# Designing an antibody Fv against a MarR family regulator

The target is a MarR family winged helix-turn-helix transcriptional regulator from Actinomycetes.

Target sequence: MTDQTPAPLGALALQLLRLFESELFTAMQQAGYPDLRLRHSSVLTAIDPAGTRLTVLAARAGMTPQSMGELVDDLESSGYLTRVNDPTDRRARLIIFTDRGQVAMRACREIAVAIDRRYATLVGPHEYDAARTTLIALRDKLTAEPAE

Starting Fv, numbered sequentially along each chain: VH: EVQLQESGPSLVKPSQTLSLTCSVTGDSSRIYLYSWIRKFPGNKLEYMGYIIFEELTYYHPSLKSRISITRDTSKNQYYLQLNSVTTEDTATYYCASGAPTVWGAGTTVTVSS VL: DIVLTQSPATLSVTPGDSVSLSCRASQSVSSYLHWYQQKSHESPRLLIKYASTRESGIPSRFSGSGSGTDFTLSINSVETEDFGMYFCQQWFSKPRTFGGGTKLEIK

Modelled complex:
């Protein structure tokens, strides 16, 4: 029937994401952060520097408040997140990074950048930059709001 | 499995630079962090520092002004350089990988005139 | 720096005894504590990772417990091959630090 068909963009993106995340979280484990797993990424990327309410986190991550609450509880028990009173509404709580959480996120960014540079070396920096630029342009066009 | 082996001089004079090599053999495809650890006479261990991939280093603050850890992936080796050694740097030096999970056999370095 | 205090410094036992070695941290290290064994003229060997998870190939007589600041390595029915030094190591914060060790020796 078929012998070889180019993988569609979605399949390639998923494969590359899995490879990237495997390296990132393995390196993070070796660097001292084994409790940070892929399942936590949507929570960790959605938290504002000043703190974020649980319902806002859930909405940003496209998750139910119950599911988001479970992820936040897991990260709190591991020492990366904590809850503080909202200074503008004492009945509300904000989710913030602990000092350890802030240090972990800085390490995660540094490791991610190092992985990215390694990938550029594997295929050629020029070719890698061209591919990145194309993917950025595609994402921007697909997420742009209609002019009308 | 990964295996680690230290090599370098066993005797170094004060004020000189100690240079050690760690050779990595076996399956290192999932090992991204490599470290140096030393054991002083009296069995005290010190975590000297690490390198992740080829560029992200961490050094113990007491050593930061005189330590360097580098890696050559083409040779599957990584290196310790410790400048301006004194007799207090006399120790058994280990290379290690992971958190650390695997240790080398260790190499004893004496700093003496 | 997080200081790890191991006690006792030396523990003398007869083969067949069961023993517990203590490691106490100056502040919480959560479960980010490893136990290593180092016999004479050998490199350190990882016994227990993450406070309580036995490394592959380590005999079941070794077990770890604790979290936060108080940790215990237990050896059930000590064998003659178990004599040597035992170290705890934390990797919760930098610098990563080791305890001073407990020497397990024959009585």
């Amino acid at each position: 029937m078929t012998d070889q068909t180019p993988a569609p963009l979605g399949a390639l993106a998923l494969q590359l994401l899995r490879l990237f995340e495997s390296e990132l979280f393995t390196a993070m484990q070796q660097a001292g952060y084994p409790d940070l797993r892929l399942r936590h990424s949507s929570v960790l990327t959605a938290i504002d520097p000043a703190g974020t309410r649980l319902t806002v986190l859930a909405a940003r991550a496209g998750m139910t408040p119950q599911s988001m609450g479970e992820l936040v509880d897991d990260l709190e028990s591991s020492g990366y997140l904590t809850r503080v009173n909202d200074p503008t509404d004492r009945r509300a709580r904000l989710i913030i990074f602990t000092d350890r959480g802030q240090v972990a996120m800085r390490a995660c960014r540094e490791i991610a950048v190092a992985i990215d540079r390694r990938y550029a070396t594997l295929v050629g920096p020029h070719e890698y930059d061209a591919a990145r630029t194309t993917l950025i342009a595609l994402r921007d066009k697909l997420t742009a709001e209609p002019a009308e | 499995e990964v295996q680690l082996q230290e090599s370098g001089p066993s005797l170094v004079k004060p004020s000189q630079t100690l240079s050690l090599t760690c050779s990595v053999t076996g399956d290192s495809s999932r090992i991204y962090l490599y470290s140096w650890i030393r054991k002083f006479p009296g069995n005290k261990l010190e975590y000297m520092g690490y390198i992740i991939f080829e560029e992200l280093t961490y050094y113990h603050p007491s050593l930061k002004s005189r330590i360097s850890i580098t890696r050559d992936t083409s040779k599957n080796q990584y290196y310790l350089q410790l400048n301006s050694v004194t007799t207090e740097d006399t120790a058994t030096y280990y290379c290690a990988s992971g958190a650390p999970t695997v240790w080398g056999a260790g190499t004893t370095v004496t700093v003496s005139s | 720096d997080i200081v790890l205090t191991q006690s006792p410094a030396t523990l003398s036992v007869t083969p067949g005894d069961s023993v517990s070695l203590s490691c106490r941290a100056s502040q919480s290290v959560s479960s980010y504590l490893h136990w290593y064994q180092q016999k004479s003229h050998e490199s350190p060997r990882l016994l227990i990772k993450y406070a309580s998870t036995r490394e592959s190939g380590i005999p079941s007589r070794f077990s770890g417990s604790g979290s936060g600041t108080d940790f215990t390595l237990s050896i059930n029915s000590v064998e003659t091959e178990d004599f040597g030094m035992y170290f705890c190591q934390q990797w919760f914060s930098k610098p990563r630090t080791f305890g001073g060790g407990t020497k397990l020796e024959i009585k």

All structures and binding effects described here are predicted by computation, and none is measured.

## 1. What do VH I31N, Y32V and E55M do?

Predicted binding is sharply reduced, so the starting design remains the incumbent. In its CDR-H1, VH Tyr32 rests against target Glu23, Thr26 and Ala27, while VH Ile31 grazes target Gln30. In CDR-H2, VH Glu55 forms a salt bridge with target Arg117. Valine offers less surface and methionine has no charge, but the variant has no reliable pose to show which loss matters.

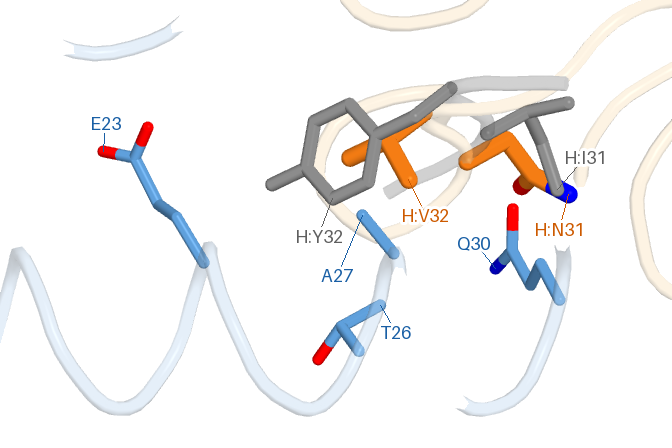
VH Y32V and I31N, with old side chains in gray, new ones in orange, and target Glu23, Thr26, Ala27 and Gln30 in blue. Each close-up shows one of several predicted models, with close polar atoms joined by dashes; only those that persist from model to model count as bonds in the text.

## 2. How do VH Y32W, L33I and L56F fare with VL Y32R?

They are expected to hurt badly, and the model cannot place the variant with confidence. In the incumbent, VH Leu33 contacts target Gln30 and Ala31, and VH Leu56 covers target Glu110, Ile111 and Ala114. VL Tyr32, in CDR-L1, hydrogen-bonds to target Asp35, Tyr80 and Arg100. The reshaped side chains may fit these surfaces poorly.

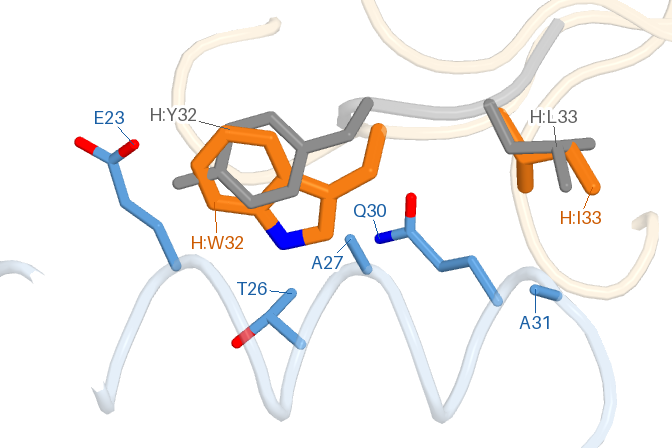
VH Y32W and L33I laid onto the incumbent's pose, beside target Glu23, Thr26, Ala27, Gln30 and Ala31.

## 3. What follows from VH R30H and Y32M with VL Y32W?

Predicted binding falls far below the incumbent's, and no dependable complex emerges. VH Arg30, in CDR-H1, ordinarily hydrogen-bonds to target Ser22 and Thr26, which the shorter histidine may not reach. Both chains also lose Tyr32, so the causes cannot be separated.

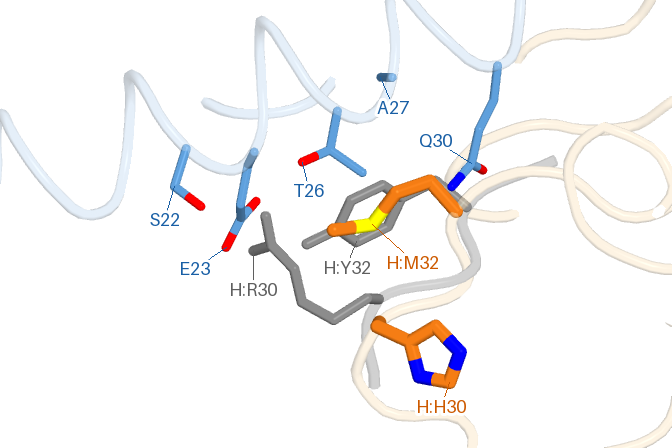
VH Y32M and R30H near target Ser22, Glu23, Thr26, Ala27 and Gln30.

## 4. What happens with VH F53L and T101D plus VL S31K and R96W?

Predicted binding is improved, and all four substitutions enter the new incumbent. In CDR-H2, VH Phe53 touches target Ala27, Ile115 and Arg118, whereas the smaller leucine settles against target Ala114 and Ile115. In CDR-L3, VL R96W exchanges hydrogen bonds to the backbone of target Gln30 and Ala31 for packing against Ala31 and Gly32, small residues that leave room for a flat ring. VH Tyr32 also gains packing against target Gln30.

Neither VH position 101 nor VL position 31 holds a steady contact before or after. Better nonpolar fit is a plausible explanation, though no substitution is tested alone.

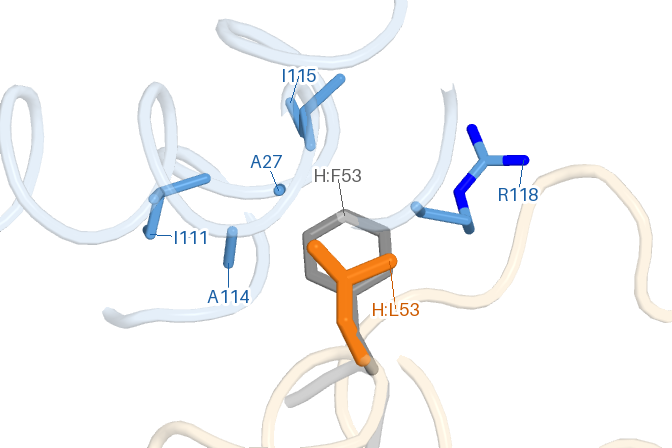
VH F53L among target Ala27, Ile111, Ala114, Ile115 and Arg118.

## 5. What is the effect of VH Y32R and G98E with VL Y32N and Y50N?

This set is expected to hurt severely and is dropped. The incumbent's VL Tyr32 and Tyr50, the latter in CDR-L2, both lean on target Pro34 and hydrogen-bond to Asp35. Aromatic rings pack well against proline, and asparagine offers no such face. The ring of VH Tyr32 goes too, and VH Gly98 in CDR-H3 gains a charged side chain near target Gln30. The variant's own contacts are too uncertain to read.

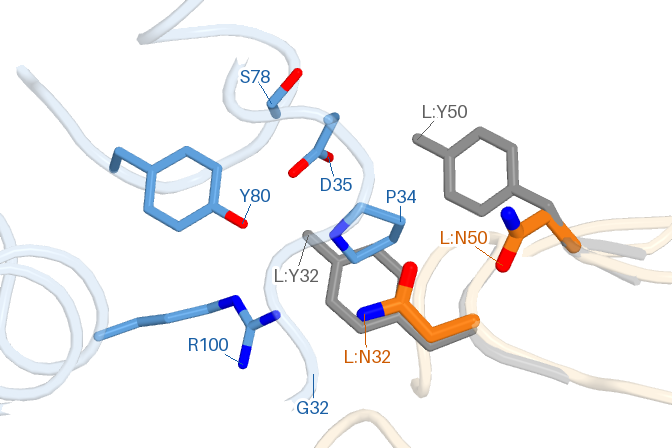
VL Y32N and Y50N superimposed on the incumbent's pose, near target Pro34, Asp35, Tyr80 and Arg100.

## 6. How does the design respond to VH I31F, L53Y and L56S?

Predicted binding is greatly reduced. VH Tyr53 adds a hydrogen bond to target Glu23 and packing against Arg118, while VH Phe31, like isoleucine, only brushes target Gln30. VH Ser56 merely grazes target Glu110, giving up leucine's cover of Ile111 and Ala114. Elsewhere, VH Arg30 loses its bonds to target Ser22 and Thr26, and VL Tyr32 its packing against target Arg100. These losses apparently outweigh the new contacts.

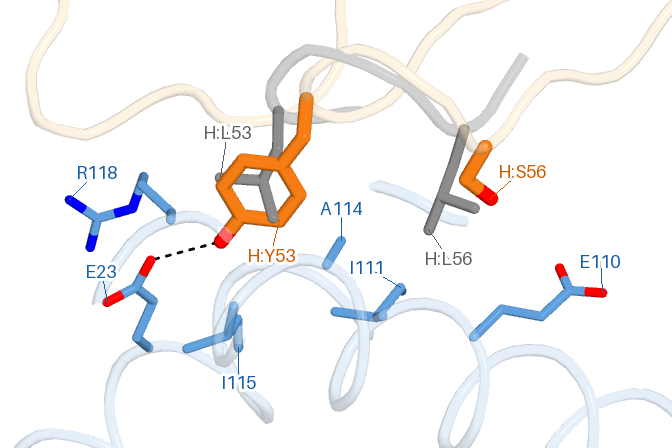
VH L53Y and L56S with target Glu23, Glu110, Ile111, Ala114, Ile115 and Arg118.

## 7. What comes of VH L33Q and L53H with VL Y32Q?

The variant is predicted to bind far less well than the incumbent. Polar side chains replace the leucines that meet target Gln30 and Ala31 on one helix and Ala114 and Ile115 on another, and a ring beside target Pro34 disappears. Lost hydrophobic packing is a reasonable guess, with no trustworthy structure to confirm it.

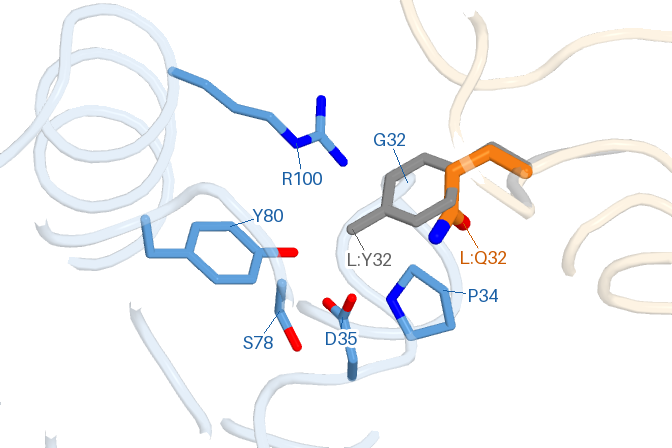
VL Y32Q placed on the incumbent's pose, beside target Pro34, Asp35, Tyr80 and Arg100.

## 8. What does VH G98P do together with VL Y32T and F92L?

Predicted binding drops steeply, and the binding mode is left unresolved. In the incumbent, VL Tyr32 and the CDR-L3 residue Phe92 both lie against target Arg100. Their smaller replacements may support that long side chain less well, while proline could constrain CDR-H3.

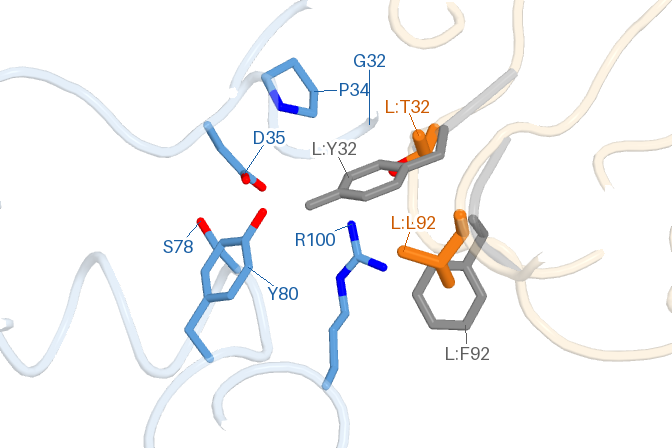
VL Y32T and F92L overlaid on the incumbent's pose, with target Pro34, Asp35, Tyr80 and Arg100.

## 9. How does VH L33P fare with VL Y32D and Y50F?

The combination is expected to hurt greatly. With no credible pose, the incumbent supplies the only clues. VH Leu33 hydrogen-bonds through its backbone to target Gln30, and proline, lacking an amide hydrogen, could disrupt this. VL Asp32 would bring a like charge near target Asp35, and VL Phe50 lacks the hydroxyl that bonds to that residue.

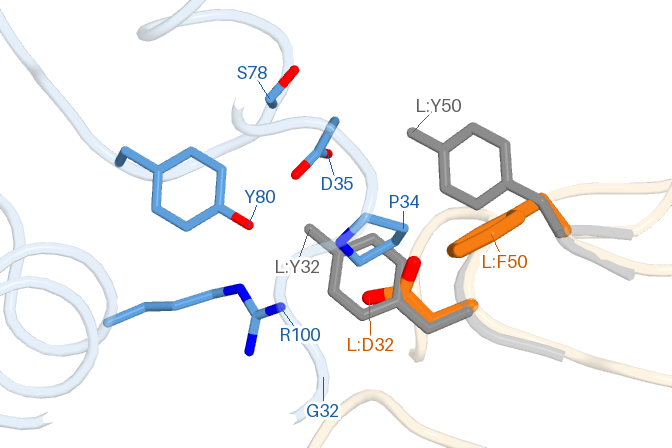
VL Y32D and Y50F laid onto the incumbent's pose, near target Pro34, Asp35, Tyr80 and Arg100.

## 10. What results from VH R30K, L53H and G98P with VL F92Y?

Predicted binding is much reduced, and the variant's placement is uncertain. Lysine keeps the charge of VH Arg30 but lacks the forked end suited to bridging target Ser22 and Thr26. Histidine again brings polarity toward target Ala114 and Ile115. Either could matter, as could the proline near target Gln30 or the added hydroxyl near target Arg100.

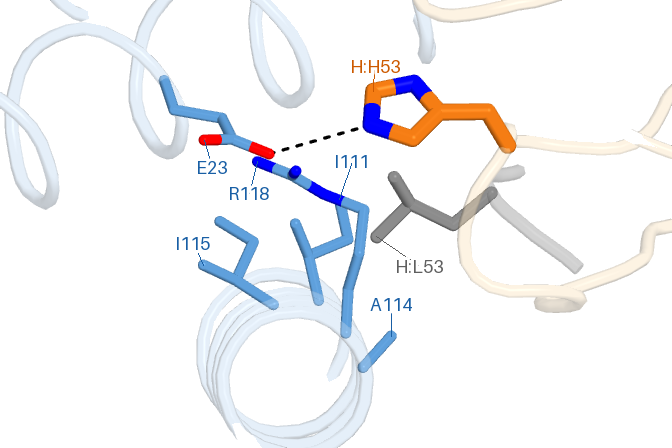
VH L53H beside target Glu23, Ile111, Ala114, Ile115 and Arg118.

## 11. What happens with VH I52L and Y58F plus VL S30I?

These substitutions are expected to help, and the variant becomes the incumbent. In CDR-H2, VH Leu52 keeps isoleucine's contact with target Ile111, and VH position 58 still has no steady partner. In CDR-L1, VL Ile30 lightly touches target Ser77, Ser78 and Gly79, where serine makes no lasting contact.

The clearer gains come at unchanged residues. VH Leu53 reaches target Ile111, VL Lys31 forms a salt bridge with target Asp35, and VL Lys94 bonds to the backbone of target Ala31. The substitutions may therefore act indirectly, by adjusting how the loops sit.

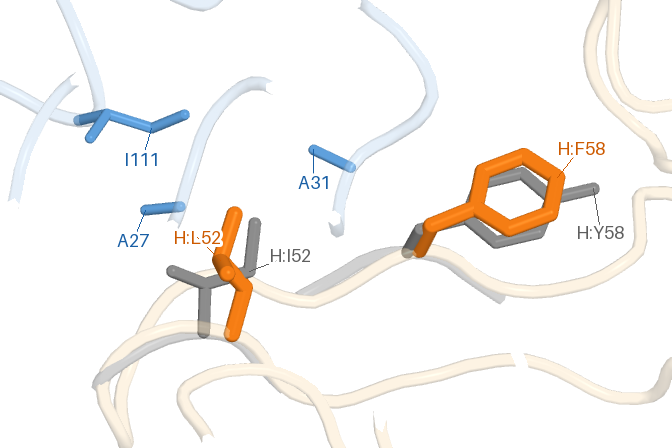
VH I52L and Y58F with target Ala27, Ala31 and Ile111.

## 12. What do VH Y32D, L33V and L52F do?

They reduce predicted binding heavily, leaving no convincing pose. VH Asp32 removes the ring lying along the target helix and could repel target Glu23. Valine shortens the side chain against target Gln30, and phenylalanine may crowd target Ile111.

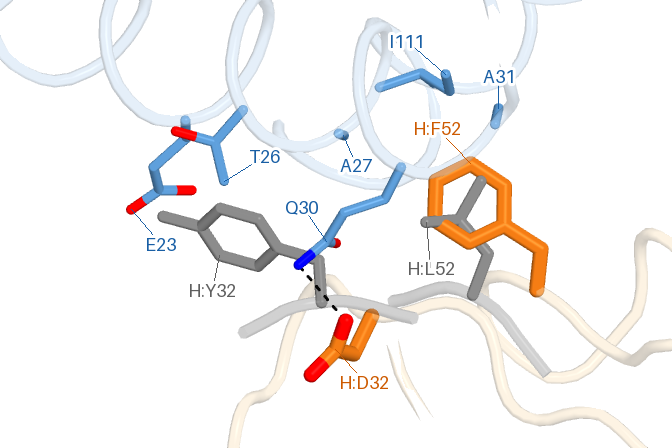
VH Y32D and L52F near target Glu23, Thr26, Ala27, Gln30, Ala31 and Ile111.

## 13. How does the design respond to VH Y32L, Y50I and G98M?

Predicted binding is reduced, so the incumbent stays. VH Leu32 preserves the backbone bond to target Gln30 and the packing against Thr26, Ala27 and Gln30, but misses Glu23. VH positions 50 (CDR-H2) and 98 lose their faint contacts with target Ala31 and Gln30, respectively, and VH Arg30 lets go of target Ser22 and Thr26. Leucine seems only a partial stand-in for the longer tyrosine.

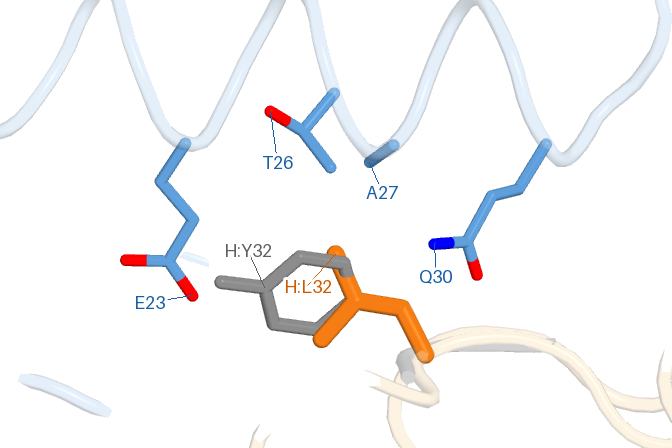
VH Y32L against target Glu23, Thr26, Ala27 and Gln30.

## 14. What follows from VH A99I and P100L with VL W91L?

Predicted binding is improved, and all three substitutions are carried forward. In CDR-H3, VH Ile99 packs against target Gln29 and Gln30, where alanine has no steady contact, while VH position 100 remains unengaged. In CDR-L3, VL Leu91 gives up tryptophan's packing against target Gly32 and Pro34 and only skims Gly32 and Arg100. VL Trp96 also loses target Gly32. The longer reach of isoleucine may outweigh these losses, although its effect is not isolated.

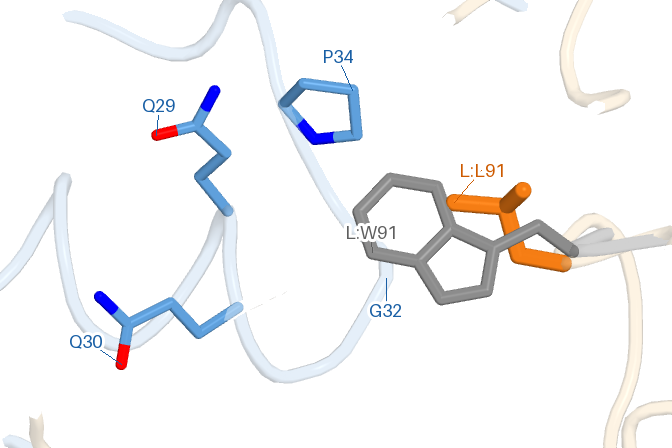
VL W91L with target Gln29, Gln30, Gly32 and Pro34.

## 15. What is the effect of VH Y50V and G98D with VL K31N and K94Y?

The set is expected to hurt and is not kept. VL Asn31 loses the salt bridge to target Asp35. In CDR-L3, VL K94Y trades hydrogen bonds to target Tyr33 and the Ala31 backbone for packing against Val103. VH Asp98 presses on target Gln30, while VH Val50 loses a light touch on target Ala31.

The pose shifts, bringing VH Tyr32 onto target Ile111 and VH Leu52 onto target Ala107 and Glu110, while VH Arg30 leaves target Ser22 and Thr26. The added packing appears not to repay the lost polar bonds.

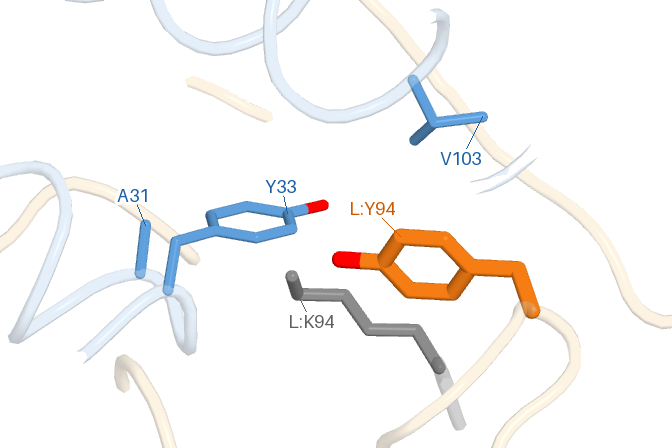
VL K94Y near target Ala31, Tyr33 and Val103.

## The final design

Variant 14 is the best overall, with a confidently modelled interface and predicted binding far better than at the start. It carries VH I52L, F53L, Y58F, A99I, P100L and T101D, with VL S30I, S31K, W91L and R96W.

Final sequences: VH: EVQLQESGPSLVKPSQTLSLTCSVTGDSSRIYLYSWIRKFPGNKLEYMGYILLEELTFYHPSLKSRISITRDTSKNQYYLQLNSVTTEDTATYYCASGILDVWGAGTTVTVSS VL: DIVLTQSPATLSVTPGDSVSLSCRASQSVIKYLHWYQQKSHESPRLLIKYASTRESGIPSRFSGSGSGTDFTLSINSVETEDFGMYFCQQLFSKPWTFGGGTKLEIK

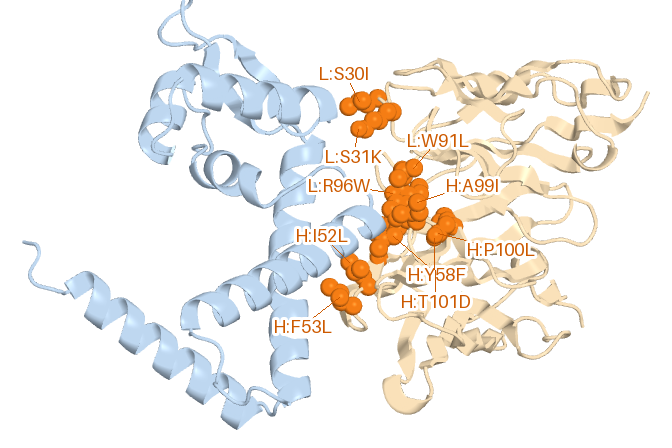
The final complex, with the target in pale blue, the binder in pale orange and side chains that differ from the start as orange spheres.

## What this target wants from a binder

Along the target helix from Ser22 to Ala31, the predictions favor a long hydrogen-bond donor at VH Arg30, a ring at VH Tyr32, and aliphatic packing from VH Leu33 and Ile99. Target Gln30 is central, bonding to the CDR-H1 backbone. The nonpolar patch of target Ile111, Ala114 and Ile115 suits leucines at VH 52, 53 and 56, with acidic VH Glu55 meeting target Arg117.

In VL, the predictions favor Tyr32 and Tyr50 around target Pro34, Phe92 against target Arg100, and Trp96 against target Ala31. In the final model, VL Tyr32 also bonds to the backbone of target Ser78. Lysines at VL 31 and 94 supply polar partners for target Asp35 and for target Ala31 and Tyr33, respectively.

The predictions argue against replacing either chain's Tyr32, putting polar side chains at VH 53 or 56, or gaining contacts at the expense of the VH Arg30 hydrogen bonds. Every variant altering VH Leu33 or Gly98 also has reduced predicted binding. Because substitutions always come in groups, these preferences are inferred from combinations and remain untested one position at a time.